# Editing a nanobody against AfsQ1

The target was the transcriptional regulatory protein AfsQ1, from Chloroflexota.

Target sequence: MILAKRRIFVIEDDMPARAVMQAFLEQAGATVGFDRWGRDTTERLRTFAPVDVLLLDLMLPNGVTGFEIFAEIRAAPEFSNLPIIAVSAMDRDLALPLTRSQGFAGFIPKPIQMRSFARQVAKILSGGQVWGDYD

Starting nanobody, numbered sequentially along the chain: EVQLVESGGGVVQPGGSLRLSCAASGFTVSSNVVYWYRQAAGIERELIASIFSVDRTDYVDSVKGRFTISRDNSENTMYLQMNSLRAEDTGLYYCATLKGERKKYEIVWGQGTLVTVSS

All structures and outcomes described here were computed, and none was measured in an experiment.

## Step 1: S53→Y/R102→K

With S53→Y in CDR2 and R102→K in CDR3, the nanobody was predicted to bind much more weakly than the starting design, which remained the running best. Binder S53 had hydrogen-bonded to target E68 through both backbone and side chain, while binder R102 had formed a salt bridge with target D13. The variant could not be placed reliably on the target. Tyrosine may have been too bulky, or lysine a poor substitute for arginine's broad charged head, but the two effects could not be separated.

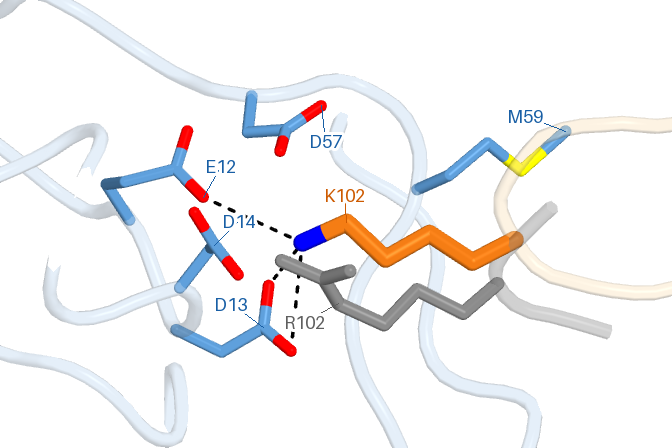
Binder R102→K, with the old side chain in gray, the new one in orange, and target E12, D13, D14, D57 and M59 in blue. The close-ups each come from a single predicted structure, whose polar contacts are dashed; the description keeps to bonds found in a majority of the models.

## Step 2: F52→Y/I107→L

The modelled interaction got stronger with F52→Y/I107→L, and this pair became the running best. In CDR2, binder F52 had rested against target F67, A71 and Q102; tyrosine kept those contacts and also reached E68. In CDR3, leucine lay against target L94 just as isoleucine had. The added contact made tyrosine a tempting explanation, although a better-fitting leucine could equally have contributed.

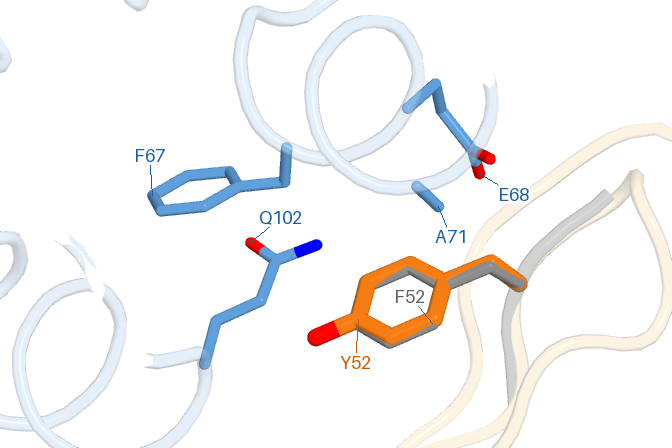
Binder F52→Y beside target F67, E68, A71 and Q102.

## Step 3: D58→Q

The single CDR2 edit D58→Q was expected to give a stronger binder and was carried forward. Aspartate had packed against target Q102, whereas glutamine only grazed S101 and Q102, and the binder's framework residue L47 lost its contact with target L98. These contacts did not explain the gain. Possibly a neutral amide, able to donate hydrogen bonds as well as accept them, suited this part of the helix better than a carboxylate.

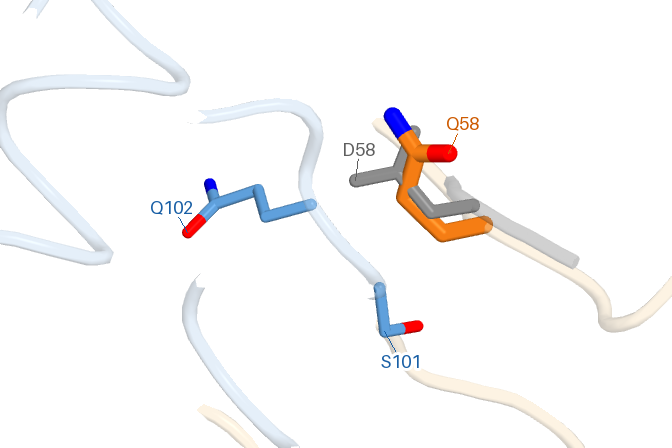
Binder D58→Q near target S101 and Q102.

## Step 4: R56→G/L98→I

R56→G/L98→I made the modelled interaction much weaker than that of the running best and was dropped. Binder R56 in CDR2 had lain along target A71 and R74, where glycine made no lasting contact. Binder L98 in CDR3 had touched a hydrophobic cluster of target F67, L94 and L98, of which isoleucine reached only F67. Branching closer to the backbone may have spoiled that fit, though losing the arginine could also have mattered.

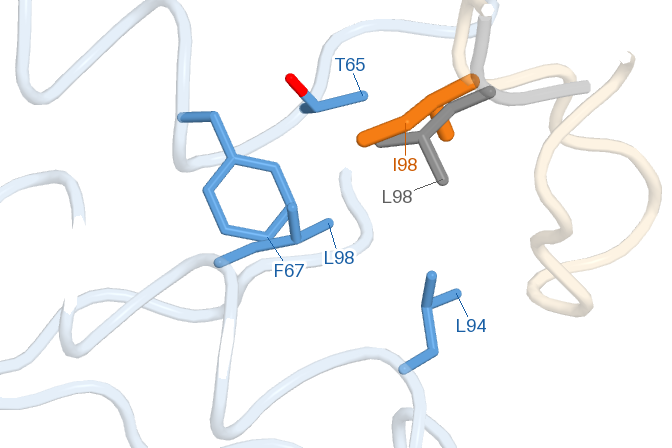
Binder L98→I with target T65, F67, L94 and L98.

## Step 5: R102→G/E106→K

The CDR3 pair R102→G/E106→K was predicted to bind far more weakly, so the running best stood. Binder R102 had formed salt bridges with target D13 and D14, while binder E106 had only brushed target L94. No dependable bound structure emerged for the variant. Removing the positive charge from that acidic loop seemed the likelier cause, but glycine's flexibility and the charge reversal at 106 were also candidates.

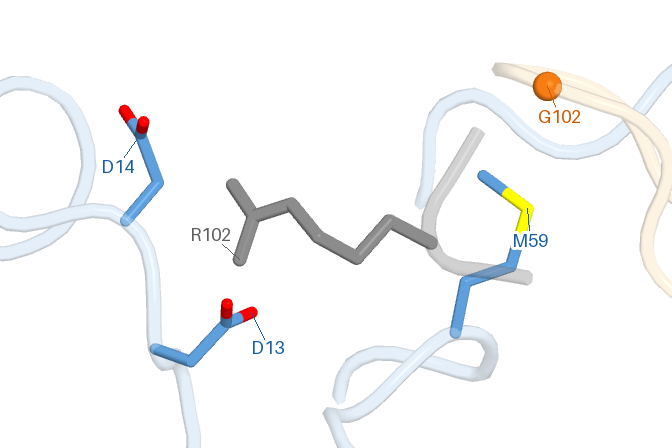
Binder R102→G, overlaid on the earlier design's pose, with target D13, D14 and M59.

## Step 6: L98→P/Y105→V

Combining L98→P and Y105→V in CDR3 gave what was expected to be a much weaker binder, and neither was kept. Binder L98 had covered target F67, L94 and L98, and the ring of binder Y105 had lain against target M59, T65 and M90. The variant's position was too uncertain to read new contacts. Proline could have distorted the loop, and valine probably lacked the reach of the ring.

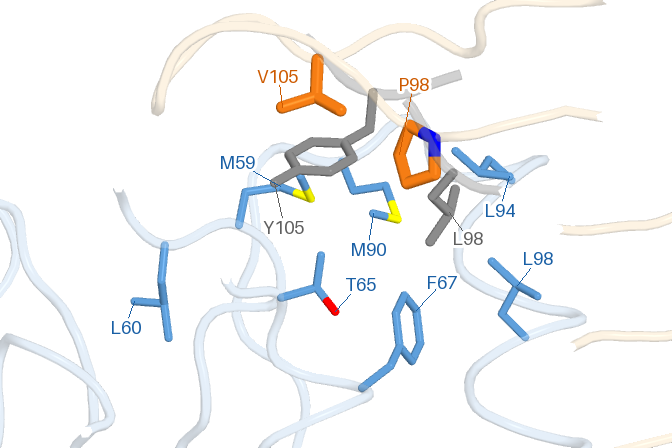
Binder L98→P/Y105→V with target M59, T65, F67, M90, L94 and L98.

## Step 7: R56→T/Y105→F

R56→T/Y105→F left predicted binding about the same, and the running best was retained. Threonine only skimmed target A71, where arginine had packed against A71 and R74. Phenylalanine preserved the ring's contacts with target M59, T65 and M90 and added G63. Unless opposing effects cancelled, neither the charge at binder position 56 nor the hydroxyl at 105 was essential.

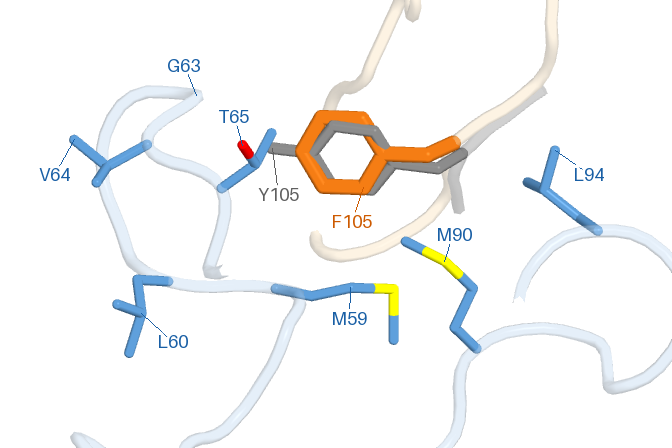
Binder Y105→F among target M59, G63, T65 and M90.

## Step 8: S53→R

On its own, S53→R weakened the modelled interaction and was set aside. Arginine kept the backbone hydrogen bond to target E68, packed against that residue and formed a salt bridge with target E72, but serine's side-chain hydrogen bond was gone. The new ion pair apparently did not make up for replacing a small, well-placed hydroxyl with a long, flexible chain. A preference for a small residue here would also fit step 1.

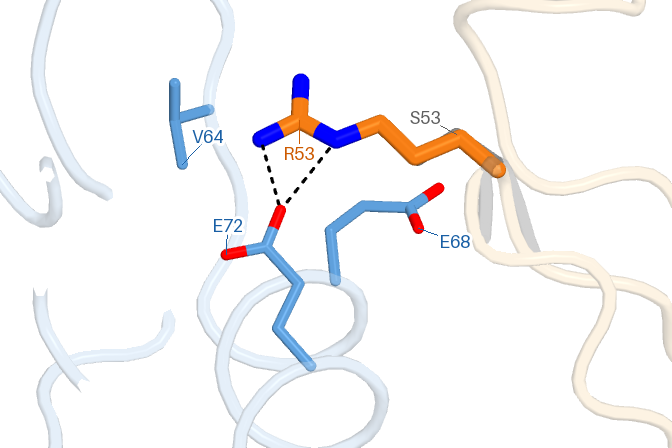
Binder S53→R with target V64, E68 and E72.

## Step 9: V54→N/R56→L

The CDR2 variant V54→N/R56→L was predicted to bind more weakly than the running best and went no further. Binder V54 had packed against target A71 and E72; asparagine instead hydrogen-bonded to the backbone of A71. Leucine at 56 found no stable partner, giving up arginine's contacts with target A71 and R74, although binder L47 regained target L98. Reduced packing along the helix was a plausible cause, and either edit could have been responsible.

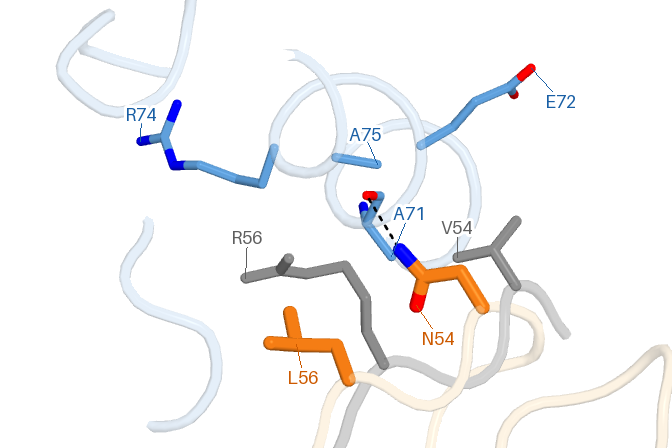
Binder V54→N/R56→L alongside target A71, E72, R74 and A75.

## Step 10: Y52→L

After Y52→L, the modelled interaction became far weaker, so tyrosine stayed. Its ring had spanned target F67, E68, A71 and Q102, and with leucine the nanobody had no convincing placement. Because this edit came alone, the loss could be assigned to binder position 52. Both phenylalanine and tyrosine had been accommodated there, suggesting that the site needed a broad aromatic face and that hydrophobicity alone was insufficient.

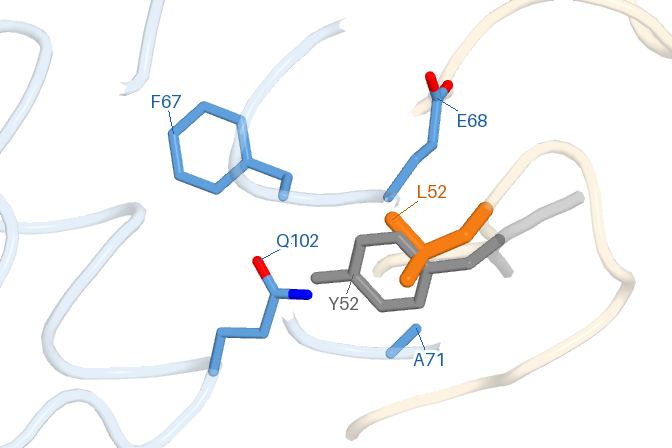
Binder Y52→L with target F67, E68, A71 and Q102.

## Step 11: R56→I/E101→S

The design carrying R56→I/E101→S was predicted to bind more tightly and became the running best. Isoleucine held on to target A71 while giving up R74. In CDR3, binder E101 had lacked a steady partner, whereas serine lightly touched target M59, and neighbouring binder R102 gained packing against target L60 and P61.

Removing a negative charge near the target's acidic loop may have let CDR3 settle closer. Isoleucine also maintained packing on A71 that glycine, threonine and leucine had not, so either edit could have helped.

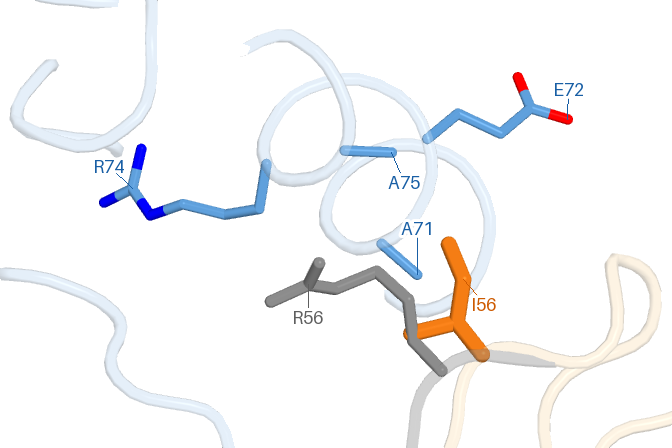
Binder R56→I beside target A71, E72, R74 and A75.

## Step 12: N32→Y/Y105→F

N32→Y/Y105→F was expected to make a weaker binder and was not adopted. In CDR1, asparagine had grazed target E68, and the larger tyrosine made only glancing contact with G63 and E68. Binder F105 again added target G63 to M59, T65 and M90, while binder R102 lost target P61. Since Y105→F had appeared tolerable in step 7, suspicion fell on N32→Y, though the surrounding sequence had changed in between.

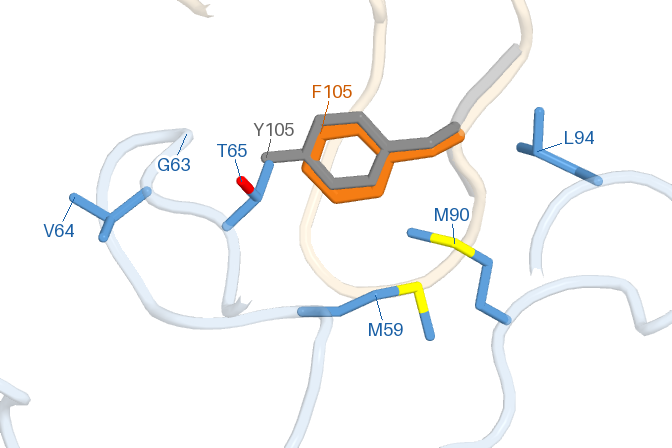
Binder Y105→F with target M59, G63, V64, T65, M90 and L94.

## Step 13: Y35→F/Y105→N

Predicted binding fell sharply with Y35→F/Y105→N, leaving the running best unchanged. Binder Y35 in CDR1 had leaned on target L98, and binder Y105 on target M59, T65 and M90. The variant yielded no trustworthy arrangement of the complex. A small polar amide seemed a poor replacement for a ring beside methionines, consistent with the valine in step 6, but the cost of removing the Y35 hydroxyl remained unknown.

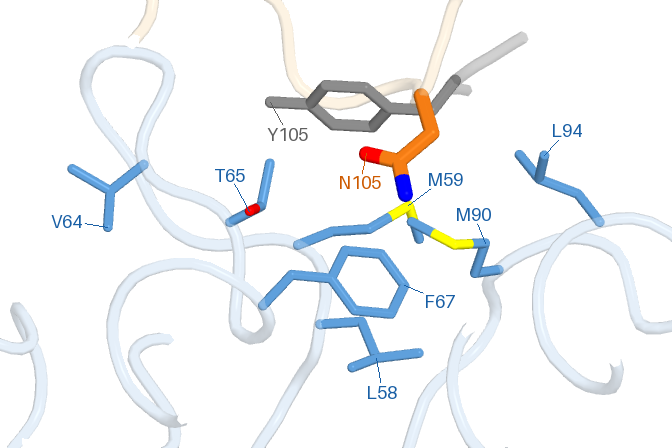
Binder Y105→N, superimposed on the earlier design's pose, with target M59, T65, F67 and M90.

## Step 14: V54→I

V54→I made no appreciable difference to the modelled interaction, and valine was retained. In the running best, binder V54 packed against target E72, and isoleucine did the same. The extra carbon found no new partner, suggesting that there was room at this position but little to gain from filling it.

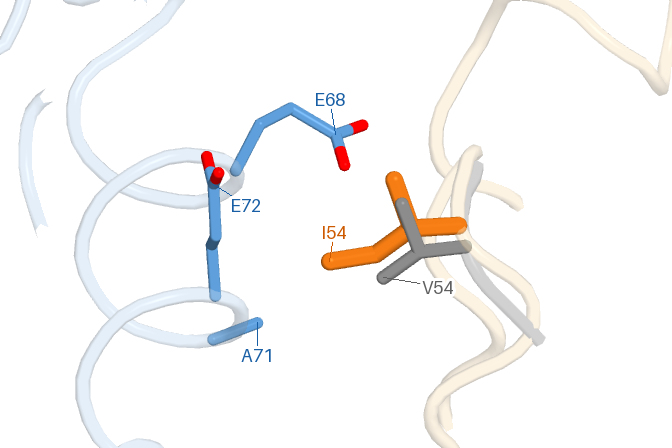
Binder V54→I near target E68, A71 and E72.

## Step 15: L107→A

With L107→A alone, the nanobody was predicted to bind more weakly, and the edit was discarded. Leucine had packed against target L94, which alanine scarcely reached. The original isoleucine had also made this contact, so binder position 107 appeared to need a hydrophobic side chain long enough to meet the helix.

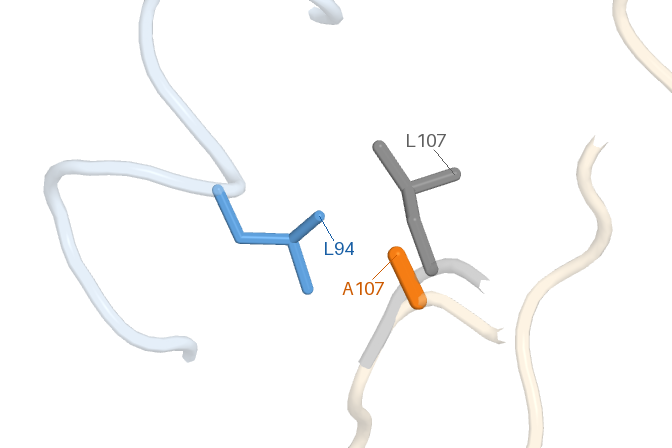
Binder L107→A opposite target L94.

## Step 16: V33→I/K99→Y

V33→I/K99→Y strengthened the modelled interaction, and both edits entered the running best. In CDR1, binder V33 had made a backbone hydrogen bond to target E68; isoleucine instead packed against F67 and E68. Neither lysine nor tyrosine at CDR3 position 99 touched the target consistently.

Elsewhere, target E68 lost its packing with binder Y52 and its hydrogen bond to the backbone of binder S53, and binder L98 parted from target L98. New packing on F67 may have outweighed these losses, or Y99 may have helped shape its loop. The contacts did not settle which.

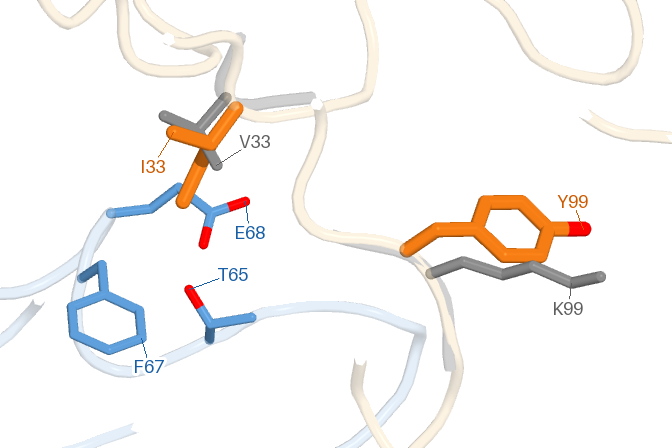
Binder V33→I/K99→Y with target T65, F67 and E68.

## Step 17: Y52→F/V54→S

The Y52→F/V54→S variant was expected to bind about as tightly as the running best and did not replace it. Phenylalanine kept the ring's contacts with target F67, A71 and Q102 and added E68. Binder V54 had by now only brushed target E72, and serine lightly touched E68 and E72, while binder S53 recovered its backbone hydrogen bond to E68. The result suggested that the ring at 52 mattered more than its hydroxyl, a reason for caution in crediting tyrosine for step 2.

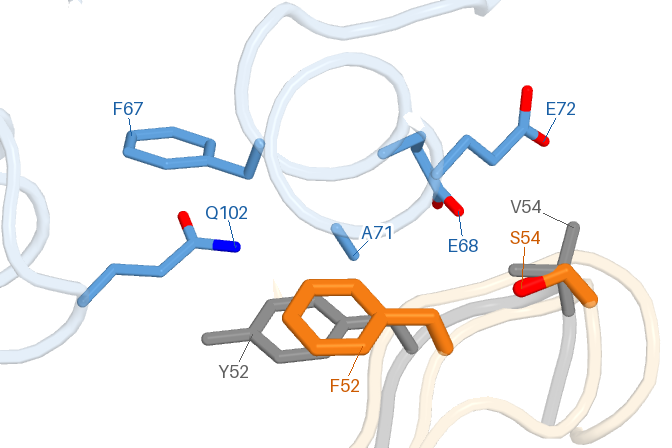
Binder Y52→F/V54→S with target F67, E68, A71, E72 and Q102.

## The final design

The best design overall came from step 16 and carried V33→I/F52→Y/R56→I/D58→Q/K99→Y/E101→S/I107→L. It was predicted to bind much more tightly than the starting nanobody, with a confidently modelled interface.

Final sequence: EVQLVESGGGVVQPGGSLRLSCAASGFTVSSNIVYWYRQAAGIERELIASIYSVDITQYVDSVKGRFTISRDNSENTMYLQMNSLRAEDTGLYYCATLYGSRKKYELVWGQGTLVTVSS

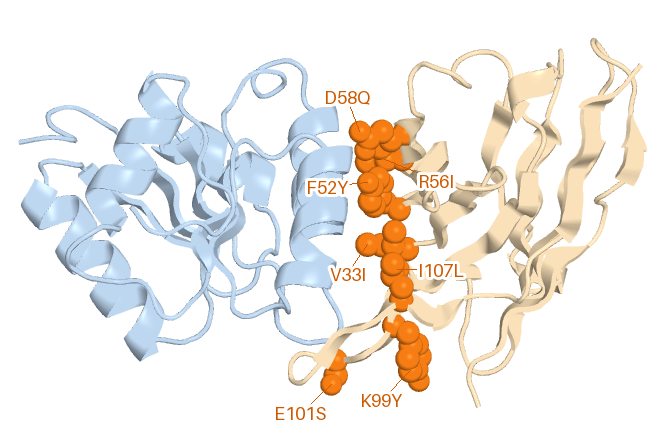
The whole final complex, with the target in pale blue, the binder in pale orange, and side chains that differ from the start as orange spheres.

## What this target wants from a binder

The predictions favored hydrophobic cover for the target's helical surface around F67, A71, L94 and L98. The clearest preferences, each supported by a single edit, were an aromatic ring at binder position 52 and a sizeable aliphatic side chain at 107. Binder I33, Y35, I56 and L98 completed that cover, while an aromatic ring at 105 lay against target M59, T65 and M90.

Around this patch, the predictions favored a small hydrogen-bond donor at binder position 53, facing target E68, and glutamine over aspartate at 58, where it ultimately hydrogen-bonded to the backbone of target S101 and Q102. Binder R102 paired with target D13 and packed against M59 and L60. Position 54 was more permissive.

The edits to avoid, on these predictions, were those that removed the ring at binder position 52, put a bulky residue at 53 or trimmed 107. Replacing binder L98 or R102, or losing the ring at 105, also accompanied large predicted losses, although always alongside another edit.